# Shaping a minibinder for a Fis family transcriptional regulator

The target is a Fis family transcriptional regulator from Lachnospiraceae, or possibly one domain of it.

Target sequence: MKGNIKVVVSTKKLRYELNLRRNITIIQGDSATGKTTLIQIINDYLSGRTGPGTDVICKKKCAVLSGDLESVLIRLERLSDTIVFADEQEHFLYSKRFAAAVLKSDCYFVFITRDDLHTLPYSVNEIYCLKNSGYYQNTRQVYNSLHQIYPESSTKKHFKKF

The starting design is a helical minibinder of 78 residues: SREEEERLIAEARAFLRRRGLEFEDLEEAREAARAIAVAKRLYPNDPEAQELAAWIYQRNRDYFEDPEDFRRFLREFL

The site on the target includes a helix carrying L103 and K104, loops around R22, D106 and P121, and both ends of the chain. All structures and binding effects here come from computation, not measurement. Each step alters the binder and is compared with the parent sequence, the best design so far.

## The surface around the target's L103

Is predicted binding enhanced by the W55F/P67A variant? No, it is diminished. The binder's W55, in helix 3, hydrogen-bonds to the backbone of the target's L103 and rests against D106, while P67 in helix 4 has no steady partner. Phenylalanine cannot make that bond, but the variant has no reliable placement, so neither change can be singled out.

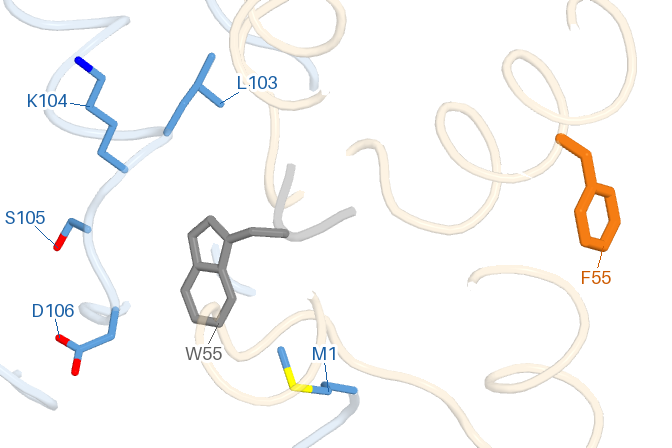
W55F on the parent's pose near the target's L103 and D106, with the old side chain gray, the new one orange and target residues blue. Each close-up shows one of several predicted models, with close polar atoms joined by dashes; the text counts only contacts that most of the models share.

What does R17A/F77R do to binding? It is predicted to weaken it. The binder's R17, in helix 1, makes no lasting contact, whereas F77 in helix 4 leans on the target's A100 and L103. The model cannot settle the variant on the target, leaving the arginine's role unknown.

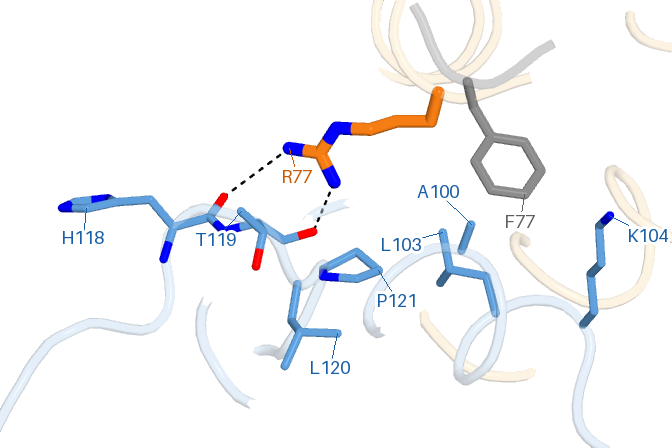
F77R near the target's A100, L103 and T119.

What's the verdict on D69A? Unfavorable: weaker predicted binding. The binder's D69, in helix 4, has no steady hold on the target, yet removing its charge leaves the docking uncertain. The contacts don't explain this.

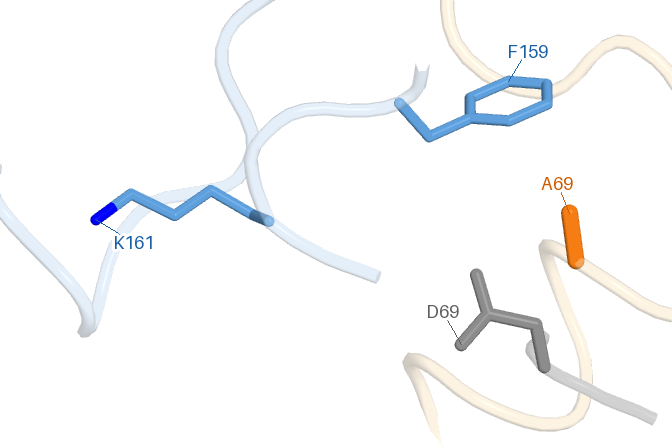
D69A near the target's F159 and K161.

Is L21E/W55F a neutral change? No, it's predicted to be beneficial, and the variant becomes the parent sequence. In the binder's first loop, L21 touches the target's M1, a contact E21 gives up. F55 loses tryptophan's hydrogen bond but lies along the target's K104, S105 and D106. That bond therefore looks dispensable, though W55F also appeared in the losing first step and cannot take the credit alone.

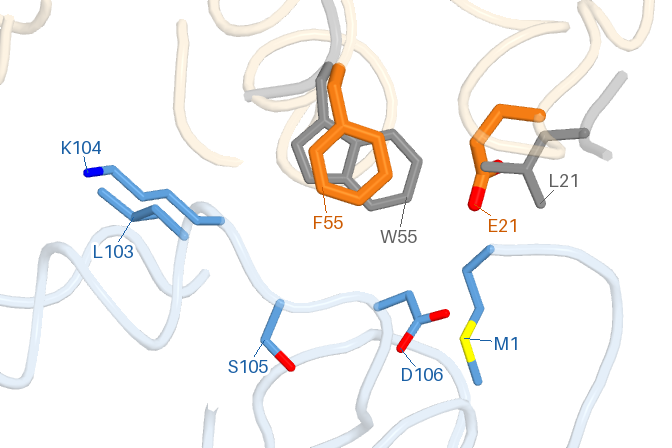
W55F and L21E with the target's M1 and the stretch from L103 to D106.

Does R17A/P67A/F77R enhance binding? No, the prediction is sharply diminished. Of these binder residues, only F77 steadily touches the target in the parent sequence, at L103. With no dependable model of the new complex, the loss cannot be traced to that contact.

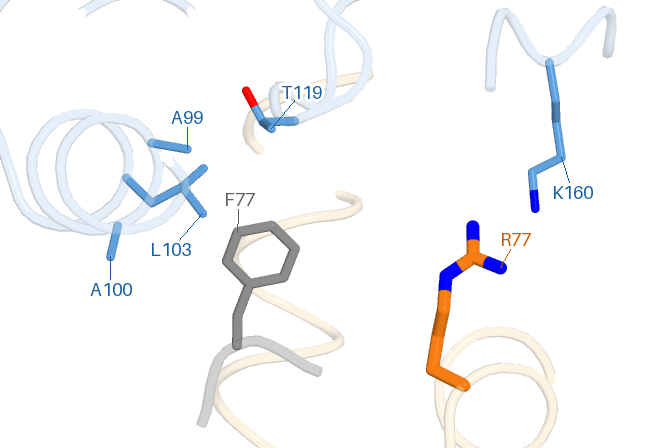
F77R overlaid on the parent's pose near the target's L103 and T119.

## The end of helix 3 and its neighbors

What does D62E/E65D/F73W do to binding? It greatly weakens it in the prediction. The binder's D62 forms a salt bridge with the target's R22, E65 in the next loop meets K160, and F73 in helix 4 covers L103 and P121. These changes preserve charge or aromatic character but alter reach and bulk, which may matter here. No convincing arrangement emerges to show which.

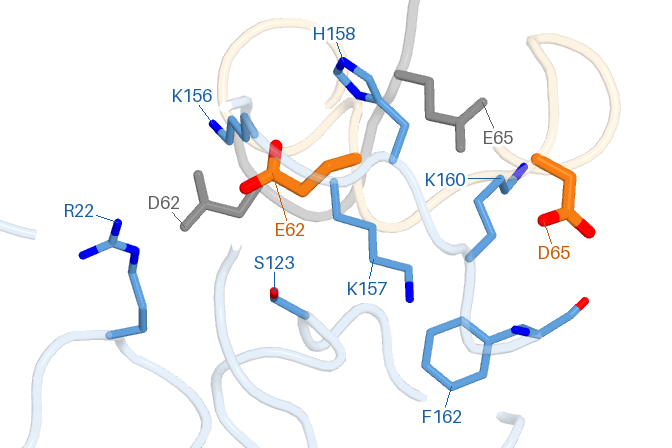
D62E and E65D on the parent's pose near the target's R22, K157 and K160.

What's the verdict on D62Y/E65Q? Very unfavorable: much weaker predicted binding, with no trustworthy docking. Both binder positions lose a negative charge beside a positive target residue, R22 or K160. Poorer charge pairing is a plausible cause, although the previous step kept both charges and also fared badly.

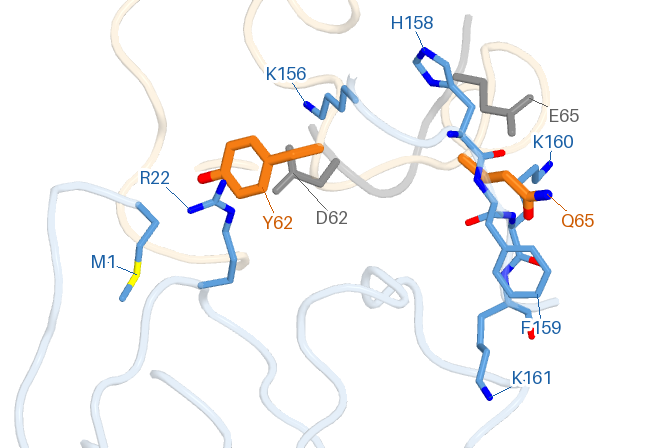
D62Y and E65Q on the parent's pose near the target's R22 and K160.

## The first loop and helix 4

Is E22D/R72E/E76Q neutral as far as binding goes? Yes, about neutral in the prediction, so the parent sequence stays. The binder's E22 only grazes the target's K2, and D22 loses that touch. Position 72 has no steady partner either way, while Q76 gives up E76's salt bridge to the target's K96. That bridge seems to contribute little, unless the other changes compensate.

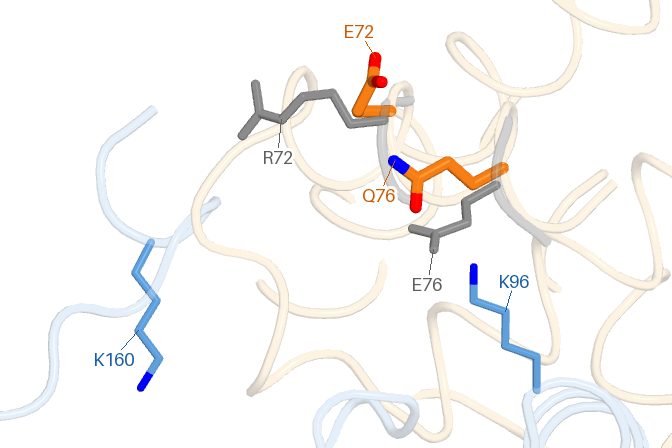
E76Q and R72E near the target's K96 and K160.

Is binding enhanced by E22T/E65Q/F77W? No, it is predicted to fall steeply. Two binder acids disappear, near the target's K2 and K160, and a larger ring replaces F77 against L103. Crowding or lost charge could be responsible, but the variant's position is too uncertain to tell.

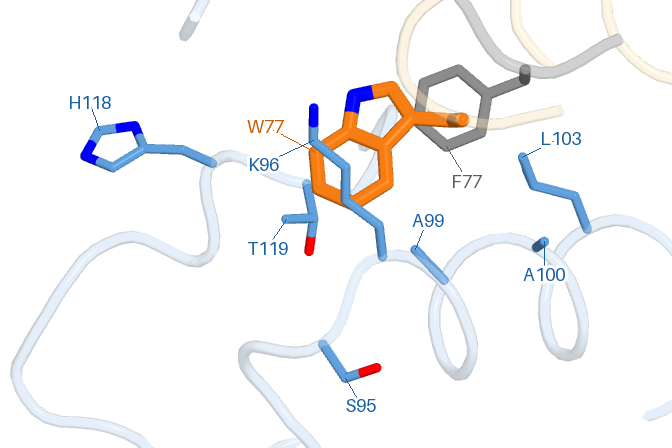
F77W on the parent's pose near the target's A100, L103 and T119.

What does E22R/E24Q/Y63M do to binding? It weakens predicted binding greatly, and no clear binding mode remains. The binder's E22 and E24 only brush the start of the target chain, whereas Y63 in helix 3 sits against the target's P121 and Y122. Flexible methionine may replace that flat ring poorly, though placing arginine near the target's K2 could also hurt.

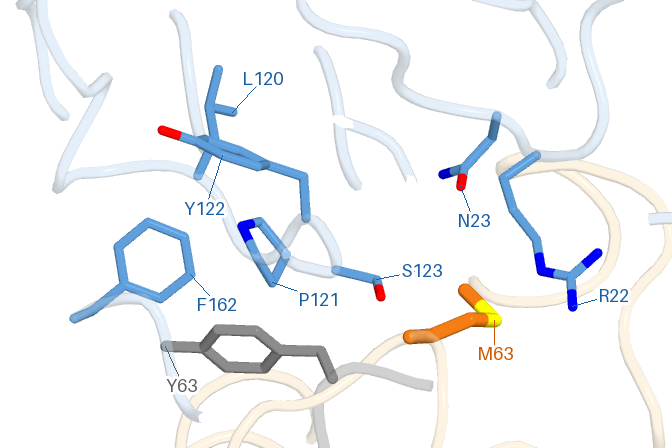
Y63M on the parent's pose near the target's P121 and Y122.

What's the verdict on A14E/A49K/F77R? Highly favorable: much stronger predicted binding, and all three changes carry forward. Binder positions 14 and 49, in helices 1 and 3, make no steady target contact before or after. Position 77 leaves the target's L103 for T119, where arginine's long chain can both rest on the residue and hydrogen-bond to its backbone. The binder's E76 meanwhile loses its bridge to the target's K96.

The new bond may help, but F77R was in two losing variants, so any benefit seems to depend on the accompanying changes.

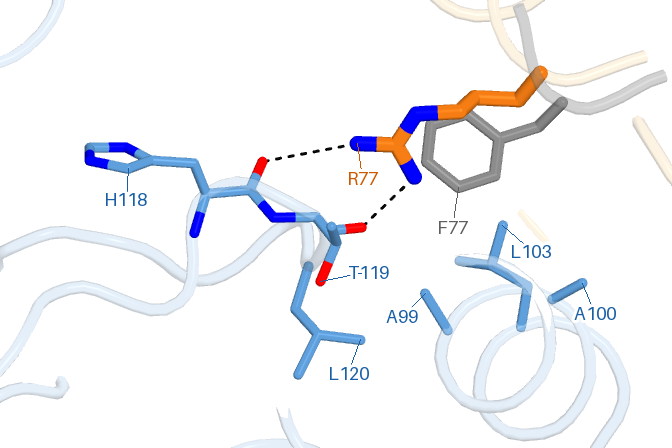
F77R with the target's L103, H118 and T119.

## Helix 3 and the target's tail

Is I56Y/Q58N/E65D a neutral change? No, it's strongly detrimental in the prediction. The binder's I56 nestles against the target's L103, Q58 skims M1, and E65 now has no steady partner. Tyrosine may be too bulky for isoleucine's place, but without a credible model of the complex this remains a guess.

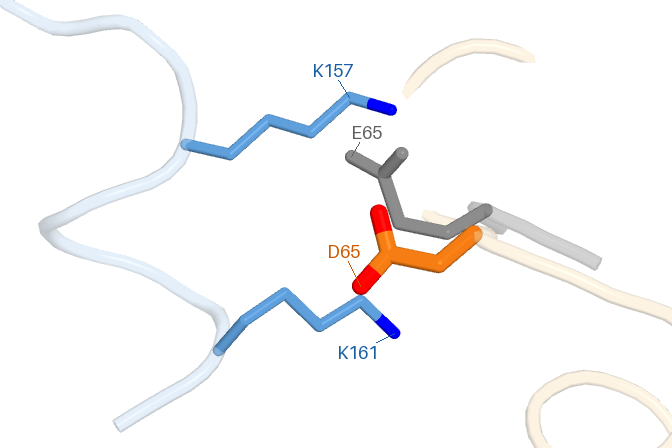
E65D on the parent's pose near the target's K157 and K161.

Is binding enhanced by N60R/R77D? No, it is predicted to be greatly diminished, and the variant finds no definite seat. The binder's N60 hydrogen-bonds to the target's N23 and touches P121, a spot where arginine may be too long. Aspartate at 77 cannot donate arginine's side-chain hydrogen bond to the backbone of the target's T119. Either change could be costly.

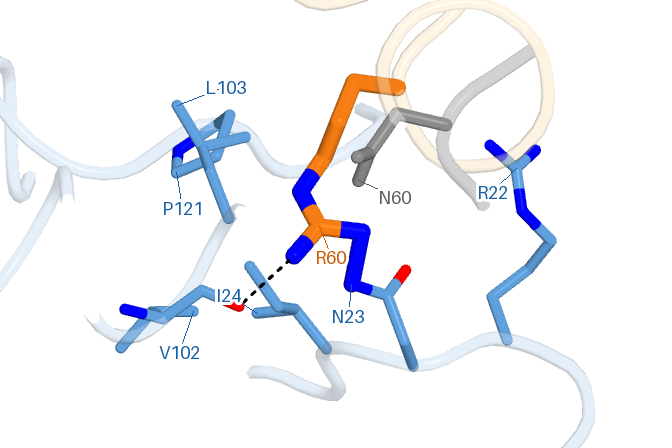
N60R near the target's R22, N23 and P121.

What does D66S do to binding? It strengthens predicted binding and joins the parent sequence. In the binder loop before helix 4, D66 has no steady contact, while S66 just reaches the target's last residue, F162. This change acts alone, but so faint a touch hardly explains the gain. A small, uncharged side chain may simply suit the loop better.

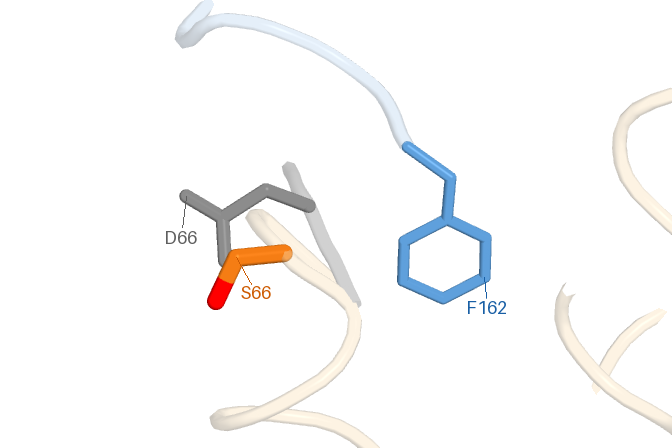
D66S beside the target's F162.

What's the verdict on F55S? Very unfavorable: far weaker predicted binding, with no secure placement. The binder's F55 spreads across the target's K104, S105 and D106, and serine is too small to cover that stretch. Since tryptophan also supports a modelled complex, this lone change suggests that the position needs a broad side chain.

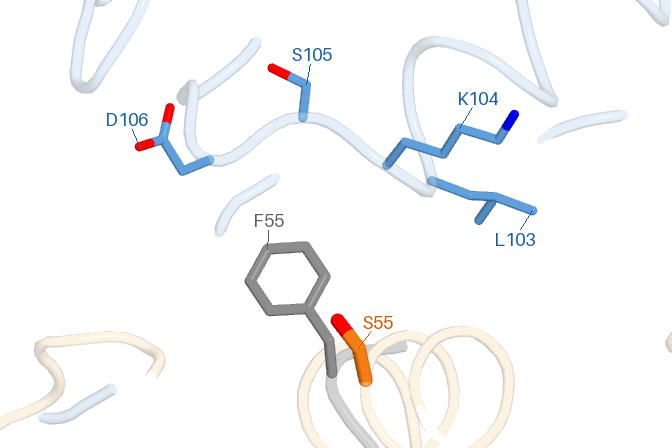
F55S on the parent's pose near the target's K104, S105 and D106.

Is R17A/I36L/P67A neutral for binding? No, it's predicted to be beneficial, and these changes are kept. Binder positions 17 and 36, the latter in helix 2, have no steady target contact in either form. A67 touches the target's F162, as P67 does in the parent sequence. The contacts don't explain the gain, and both R17A and P67A also occurred in losing combinations.

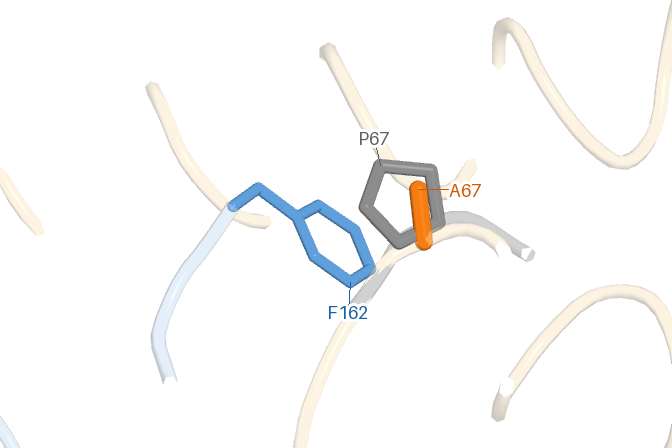
P67A beside the target's F162.

## The interface as a whole

That last variant is the best overall, with a confidently modelled interface and far stronger predicted binding than the start. It carries A14E/R17A/L21E/I36L/A49K/W55F/D66S/P67A/F77R.

Final sequence: SREEEERLIAEAREFLARRGEEFEDLEEAREAARALAVAKRLYPNDPEKQELAAFIYQRNRDYFESAEDFRRFLRERL

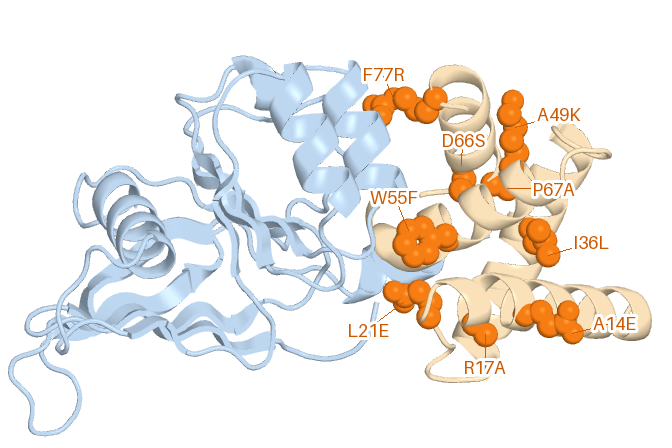
The final complex, with the target pale blue, the binder pale orange and side chains that differ from the start shown as orange spheres.

The predictions favor a nonpolar center: the binder's I56 and F73 against the target's L103, and F73 and Y63 against P121. Beside it, they favor a broad aromatic side chain at 55, with L52 sharing the target's K104.

Polar contacts surround this center. The binder's R59 hydrogen-bonds to the backbone of the target's D106 and C107, N60 bonds to N23, and D62 pairs with R22 and K157. Arginine at 77 reaches the target's T119 backbone, though it is favored only with E14 and K49 present. At the edges, the binder's E22 pairs with the target's K2, while R34, Y57 and A67 meet F162, and serine is preferred to aspartate at 66.

The clearest things to avoid are serine at 55 and, on the starting design, alanine at 69. The predictions also discourage larger residues at 56, 60 and 73, tryptophan or aspartate at 77, and replacing D62, Y63 or E65, though that evidence comes only from combined changes.